Researcher: The target is the Bacillus transcription factor YdeB: MFEVGDSIFYPMQGAGIIESIEVKEVQGEIQQYFIIRLLLKKMEVMIPISKMDISRIRMVVDSHTLDNVLNNFHNGESDFSLSYKQRFKLNTEKMKTGNIEEGAEVVRDLLRIEKGKSLNSSEKLMLGNASKFLISEFSLVKGITDIQAKELLFS

The starting nanobody, numbered sequentially rather than by an antibody scheme, is: QVQLQESGGGLVMTGGSLRLSCAVSGRTSIVYAVAWFRQAPGKEREFVSGMILEIDPLYSADSVKDRFTISRDKTKNTVYLQMNSLKPEDTAVYYCAATGKRDGLGIDDPDDYAYWGQGTQVTVSS

Backbone model:
Amino acid sequence: MFEVGDSIFYPMQGAGIIESIEVKEVQGEIQQYFIIRLLLKKMEVMIPISKMDISRIRMVVDSHTLDNVLNNFHNGESDFSLSYKQRFKLNTEKMKTGNIEEGAEVVRDLLRIEKGKSLNSSEKLMLGNASKFLISEFSLVKGITDIQAKELLFS
Amino acid sequence: QVQLQESGGGLVMTGGSLRLSCAVSGRTSIVYAVAWFRQAPGKEREFVSGMILEIDPLYSADSVKDRFTISRDKTKNTVYLQMNSLKPEDTAVYYCAATGKRDGLGIDDPDDYAYWGQGTQVTVSS
């Protein structure tokens, strides 16, 4: 159950905070909405409380989980046996899950490939997006700035 | 396959209100999201507000929050933009856009929208 003040992750949109509950009349229908501030974008999302169950929004992970993700990000091994086509498909599916461990694996693996050769434009875009999502959740969970989160991940 | 028709634009005084309508026709079952964009003279097209039709989340740019409200009439396949407390800087051509893209949709990214209306002029005078 979600409450005001909860930190959440919105798949493909990034981390956010439930700022309030507001009663709104939208085209003659009065409902309660969660008002969500997205960290990565200058926009507000209003979601009917009754529709949260069918959304893909989740609570952000706890700090212990995040520490494990960070350790695996830096110290885990990558599998480079896949072709570009197989790798891109796999990474796309990982991104869709909204799972922080899978998102971190996408970032880790693409960064390691980039050290050996240029990524193509599709993988550069994916790396950029996956990095932003990961940074937004780290920043929110740890209570640190984007710059500090980048230092934890990419230093 | 999807056609969009905007209406409701016009001239209004500062502080006034307008309601824009976007009638959606054709293969409406493929539409996942609808958004309003606007383009002022000499500026790039910018996101105003959008919604994902299945779960009805409402997205609003910070520049228009608390003043503009997107809504939908499911029985008429029509999306609305209620614009209140209008300011001269809201003067623009307003476009309705629709997309069937689900995965990786940037609700605020015009490049993710395949279907566009012709636009309707909103002019806010002092």

Modeller: All structures and binding outcomes here are computed predictions, not measurements.

Researcher: Take P57T+G104P. In the binder, P57 of CDR2 rests against target I47, and G104 of CDR3 grazes target M12. Is this design predicted to bind worse than the starting one?

Modeller: No, it is predicted to bind better, and it becomes the parent sequence. T57 only brushes target Y10, V45, M46 and I47, and P104 has no stable partner, so contacts don't explain the gain. Moving a proline between loops may favor their bound shapes.

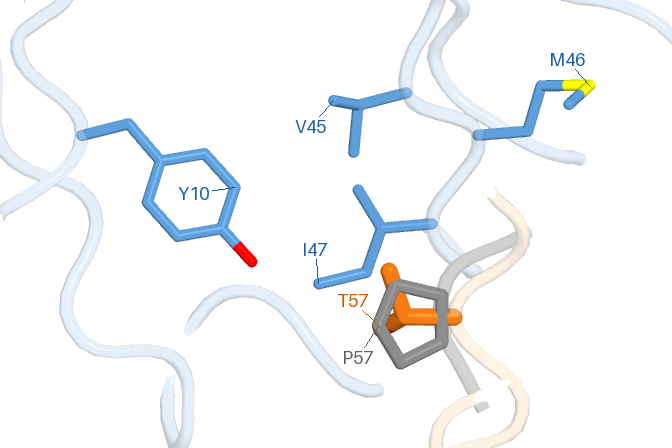
P57T near target Y10, V45, M46 and I47, with the old side chain gray, the new one orange and target residues blue. In every panel, a dashed line is a polar contact in that particular model; the discussion ignores those that don't recur across predictions.

Researcher: In T57P+K101R, the lightly touching threonine reverts, and CDR3's K101 has no steady partner to lose. Estimate whether this improves, impairs or maintains binding.

Modeller: It likely impairs it. P57 returns to target I47 and binder D56 pairs with target K51, while R101 finds no partner. Despite the added contacts, the prediction favors the parent sequence.

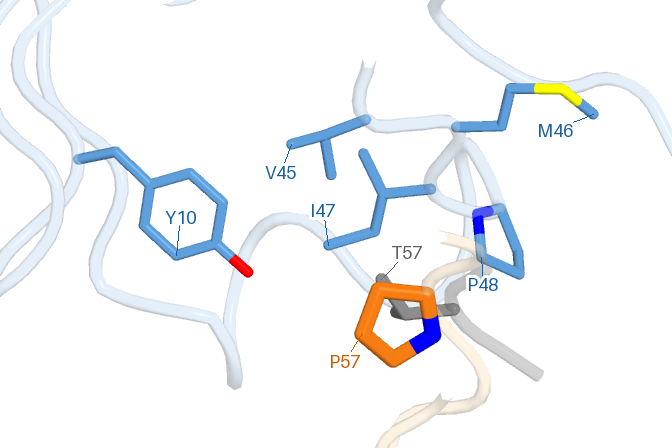
T57P beside target Y10 and V45 through P48.

Researcher: Binder Y59 hydrogen-bonds to target Y10 and lies against Y10, M43 and V45, while D103 touches target K96. What happens to binding with Y59R+D103E?

Modeller: It probably deteriorates. R59 keeps the tyrosine's contacts, and E103 leaves target K96 for a salt bridge with target R56. That shift may be costly, but the two substitutions can't be separated.

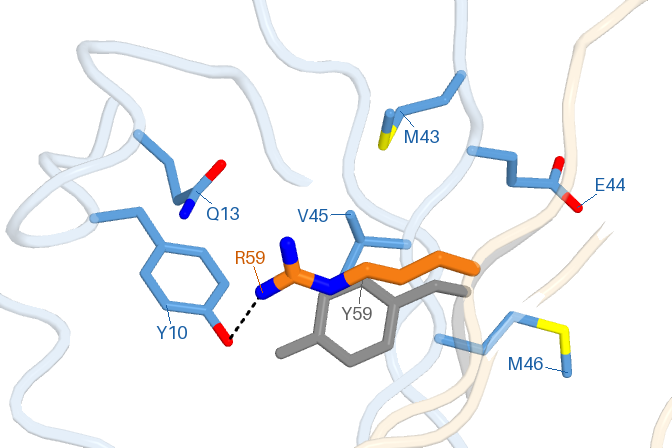
Y59R with target Y10, Q13 and M43 through M46.

Researcher: Binder L58 meets target M46 through packing and a backbone hydrogen bond, and L105 touches target M12. D108 lies against target K41 and M43, forming a salt bridge with the lysine. Does L58I+L105Y+D108Q leave the target bound more firmly?

Modeller: No, far less firmly in the prediction. I58 and Y105 keep the old contacts, and Y105 adds a backbone hydrogen bond to target Q13. Neutral Q108 loses target K41, and binder F47 leaves target M43. The missing charge pair is a plausible cause.

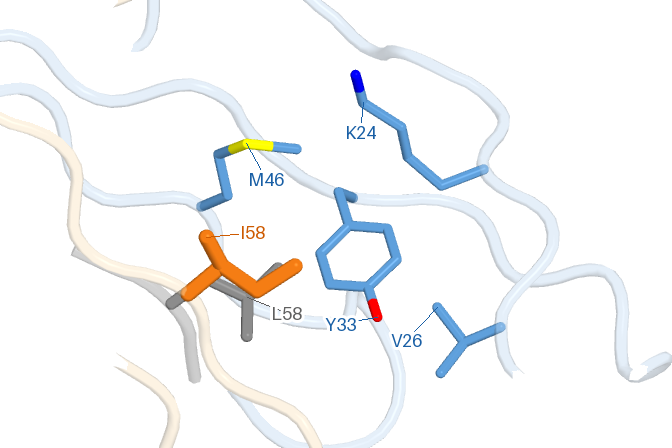
L58I near target K24, V26, Y33 and M46.

Researcher: L58A+Y59A trims the side chains lying on target M46 and on target Y10, M43 and V45. How does it compare with the parent sequence?

Modeller: It is predicted to bind comparably, so the parent sequence stays. A58 keeps the backbone bond to target M46, and A59 touches only target M43. Binder D56 gains target K51 and T57 gains target I47, perhaps compensating. Backbone pairing may matter more here than either side chain.

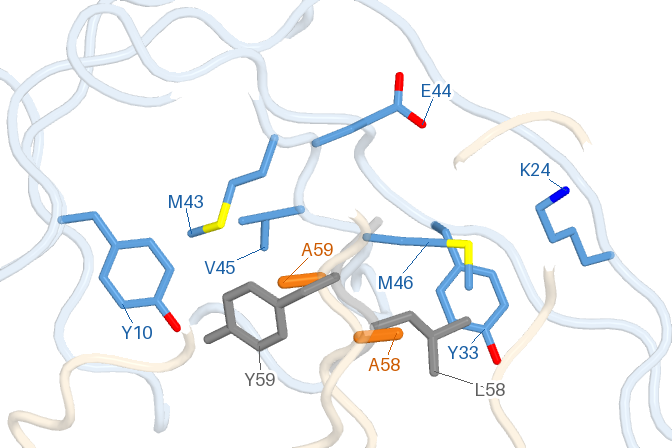
L58A and Y59A with target Y10, K24, Y33 and M43 through M46.

Researcher: T57V+Y59V+D108Y replaces the light contact near target I47, the hydrogen bond to target Y10 and the salt bridge to target K41. Is it a tighter or looser binder?

Modeller: Looser, by prediction. V57 settles on target I47, and V59 keeps target M43 and V45 but loses Y10. Y108 hydrogen-bonds to target Q13 and lies along K41 and M43, while binder I107 leaves that methionine. The ring may be poor compensation for the lost charge.

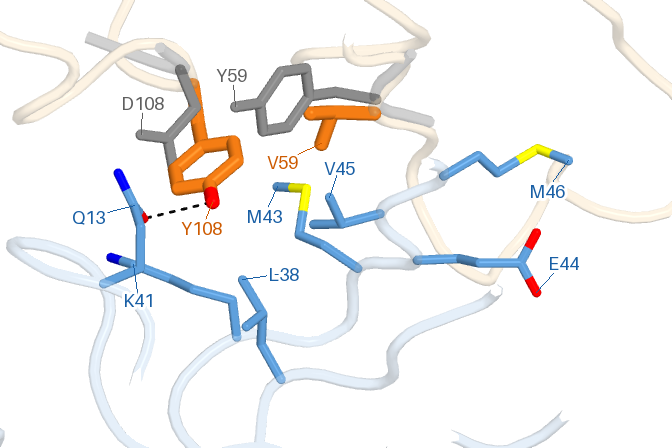
Y59V and D108Y with target Q13, L38, K41 and M43 through M46.

Researcher: T57S+D103S+D108L shrinks the threonine near target I47 and replaces the aspartates facing target K96 and K41. Is this a worse binder than the parent sequence?

Modeller: Yes, it is expected to bind much worse. S57 touches target I47, but S103 has no lasting partner, and L108 meets target K41 and M43 without a salt bridge. Removing two negative charges opposite lysines probably hurts.

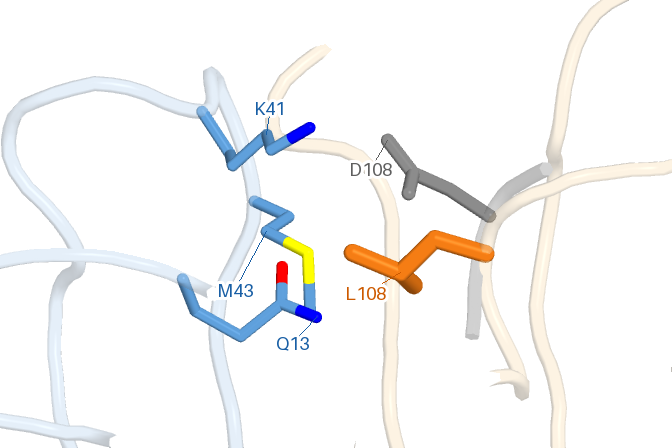
D108L beside target Q13, K41 and M43.

Researcher: Binder D56 only skims target V26, Q31, Y33, M46 and P48, and L105 rests on target M12. What is your estimate for D56E+L105I?

Modeller: Binding likely improves, and this becomes the parent sequence. E56 packs against target P48, plausibly thanks to its extra methylene. I105 trades target M12 for a backbone hydrogen bond to Q13. Binder T57, D62 and P104 also settle against target I47, M43 and R56, respectively. Neither substitution can take the credit alone.

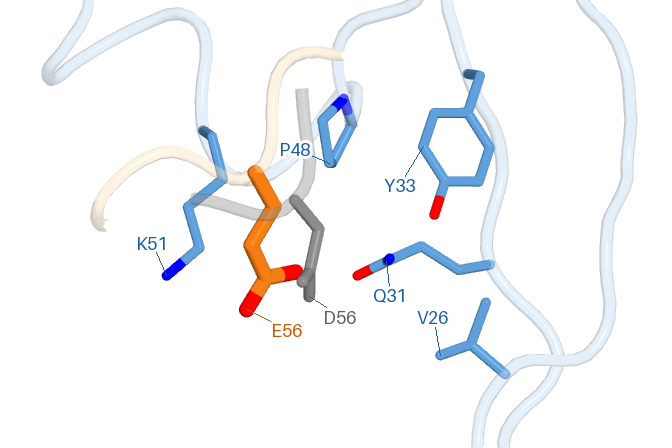
D56E among target V26, Q31, Y33, P48 and K51.

Researcher: Binder T57 now sits on target I47, and L58 holds target M46 through the backbone. What happens with T57R+L58Y?

Modeller: Binding probably deteriorates. R57 hydrogen-bonds to target Y10 and spreads across V45, I47 and S55, while Y58 adds packing on target Y33 and M46. However, binder D103 loses the salt bridge it has with target K96 in this parent sequence. A long, charged residue may also fit poorly at the largely nonpolar site around 57.

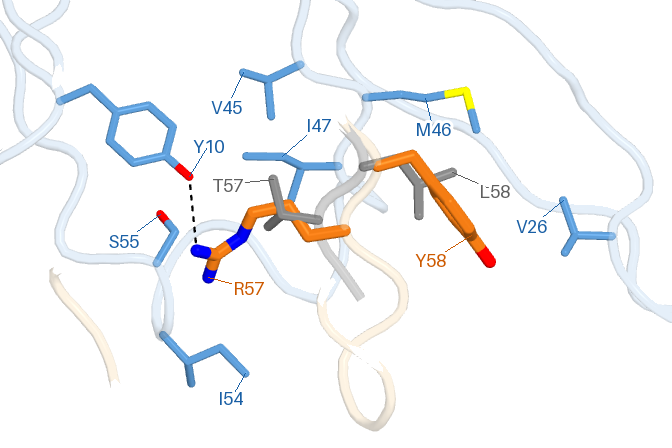
T57R and L58Y with target Y10, V26, V45 through I47, I54 and S55.

Researcher: T57I+P104F changes the residues against target I47 and R56. Would it hold the target more firmly?

Modeller: No, the prediction has it holding just as firmly, and the parent sequence stays. I57 keeps target I47, F104 only grazes target M12, and binder E56 leaves target P48. Isoleucine, branched like threonine, seems to be tolerated.

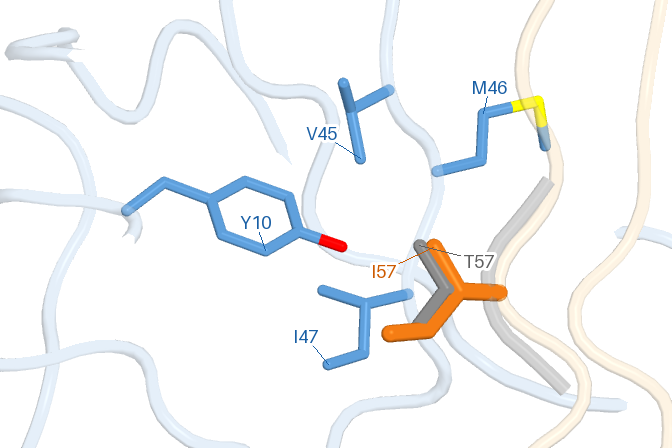
T57I beside target Y10 and V45 through I47.

Researcher: L58H+P104F alters the backbone partner of target M46 and the proline on target R56. How does it compare?

Modeller: It is predicted to bind worse. H58 keeps the backbone bond and packs against target M46, while F104 again just skims target M12. Since F104 also appears in a comparable design, suspicion falls on the polar histidine, though I57 could have masked a cost there.

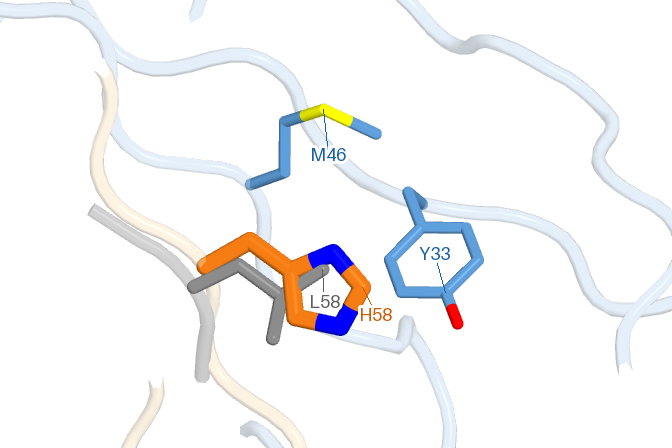
L58H near target Y33 and M46.

Researcher: In CDR2, E54 grazes target K51, and I55 lies on target I54 and S55. Is E54D+I55F tighter or looser?

Modeller: Neither; predicted affinity matches the parent sequence, which stays. Both new residues reproduce the old contacts, suggesting that this edge accepts a shorter acid and a larger hydrophobic group.

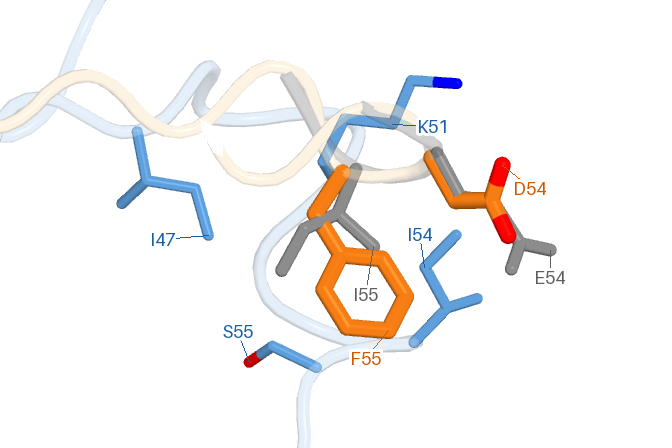
E54D and I55F near target I47, K51, I54 and S55.

Researcher: Binder D103 forms its salt bridge with target K96, and I107 touches target M43. Is the binder worse after D103Q+I107V?

Modeller: No, it is predicted to bind about the same, and neither substitution is kept. Q103 hydrogen-bonds to target K96, and V107 touches target Q13 and M43. A neutral polar partner may be enough for this lysine.

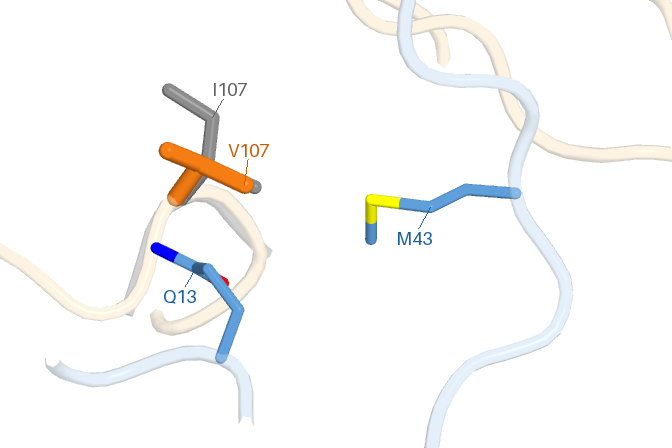
I107V beside target Q13 and M43.

Researcher: L58A+D103Y changes the residues paired with target M46 and K96. Does it improve, impair or maintain binding?

Modeller: It likely impairs binding severely. A58 retains the backbone bond, but Y103 merely leans on target K96, and binder E56 and D62 lose target P48 and M43. Alanine at 58 was tolerated in another combination, so the lost polar pairing at 103 is the likelier culprit.

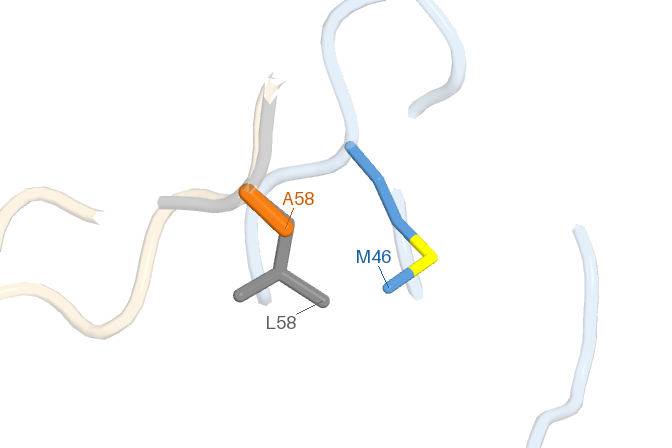
L58A beside target M46.

Researcher: Binder I55 covers target I54 and S55, and Y59 covers target Y10, M43 and V45. What happens with I55K+Y59K?

Modeller: Binding probably stays level, so the parent sequence stands. K55 makes only glancing contacts. K59 keeps target M43 and V45 and hydrogen-bonds to Q13, though near the like charge of target K41. New CDR2 contacts with target Q27 and K51 may offset CDR3 losses at target M43, R56 and K96.

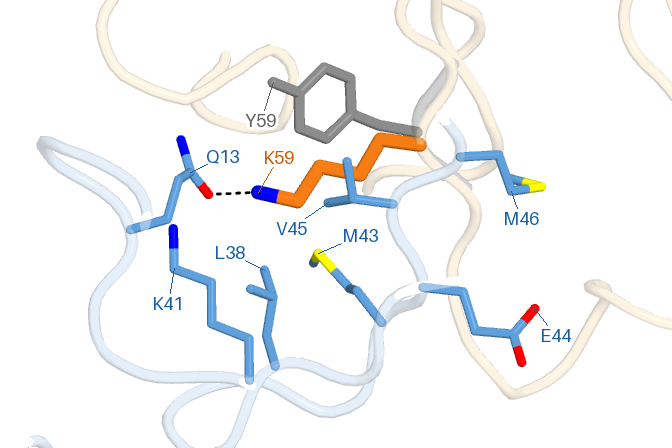
Y59K with target Q13, L38, K41 and M43 through M46.

Researcher: T57W+Y59F+D108W replaces the threonine on target I47, the hydroxyl bonded to target Y10 and the acid paired with target K41. Is the target held more firmly?

Modeller: No, it is modelled as held far less firmly. W57 spans target Y10, I47 and S55, F59 packs without the hydrogen bond, and W108 covers target Q13, K41 and M43 without the salt bridge. Binder I55, E56 and P104 lose contacts, suggesting that the bulk displaces both loops.

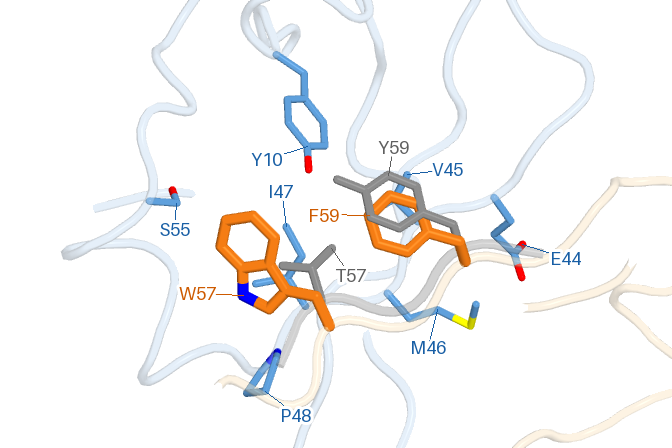
T57W and Y59F with target Y10, E44 through P48 and S55.

Researcher: L58S+P104Q puts polar residues where the binder meets target M46 and R56. How does it compare?

Modeller: It is predicted to bind worse. S58 preserves the backbone bond, but Q104 only brushes target M12, and binder E56 and D62 lose their packing on target P48 and M43. A polar group beside methionine or a more flexible CDR3 could be responsible.

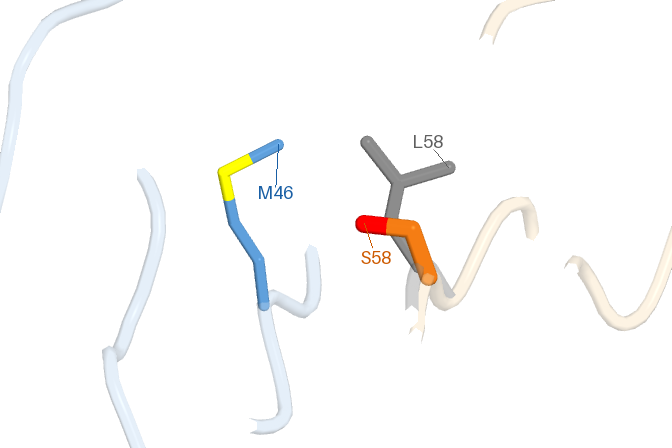
L58S beside target M46.

Researcher: In CDR2, I52 has no steady partner, I55 lies on target I54 and S55, and L58 bonds to the backbone of target M46. Is I52L+I55L+L58Y tighter or looser?

Modeller: Tighter, in the prediction, and it becomes the parent sequence. L52 grazes target Y10, L55 keeps target I54, and Y58 adds packing on target Y33 and M46. Binder P104 and I107 gain target P11 and Q13, although K65 loses its salt bridge to target E44 and E56 nears the like charge of target E29. The aromatic packing may help, but Y58 also appears in a worse design with R57, so context matters.

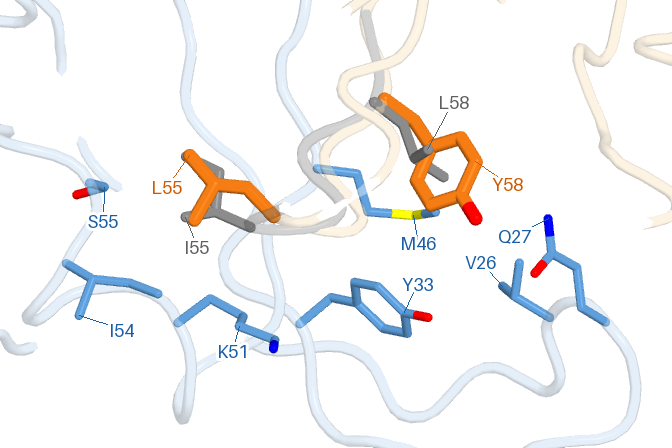
I55L and L58Y with target V26, Q27, Y33, M46, K51, I54 and S55.

Researcher: Which design is best overall?

Modeller: That last one, combining I52L+I55L+D56E+P57T+L58Y+G104P+L105I. Its modelled interface is confident, and it is predicted to bind far better than the starting nanobody: QVQLQESGGGLVMTGGSLRLSCAVSGRTSIVYAVAWFRQAPGKEREFVSGMLLELETYYSADSVKDRFTISRDKTKNTVYLQMNSLKPEDTAVYYCAATGKRDPIGIDDPDDYAYWGQGTQVTVSS

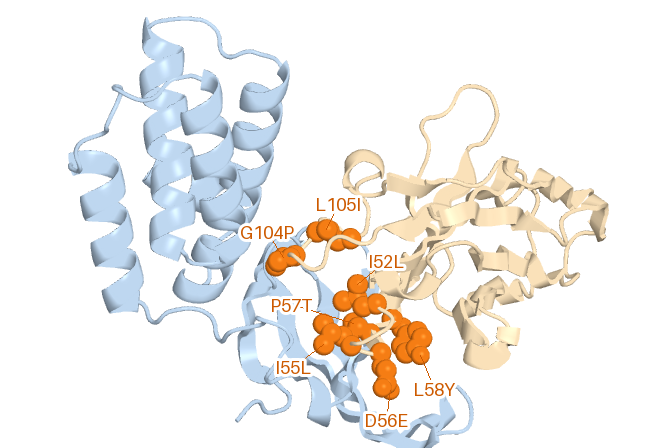
The final complex, with the target pale blue, the binder pale orange and side chains that differ from the start as orange spheres.

Researcher: What does this target want from a binder?

Modeller: The predictions favor backbone pairing of binder 58 and 60 with target M46 and E44, flanked by D62 pairing with target R37 and K42. They favor an acid at 108 for target K41: every design replacing it fares worse, though always alongside other substitutions. At 103, aspartate or glutamine can serve target K96.

The best design also uses glutamate at 56 for target P48 and K51, threonine at 57 on target I47, and tyrosine at 58 against target Y33 and M46. Proline at 104 and isoleucines at 105 and 107 cover target P11 through Q13 and M43. Positions 55 and 59 appear more forgiving. The predictions discourage arginine or tryptophan at 57, serine or histidine at 58, and trading the CDR3 acids for hydrophobic bulk, even when that adds contacts.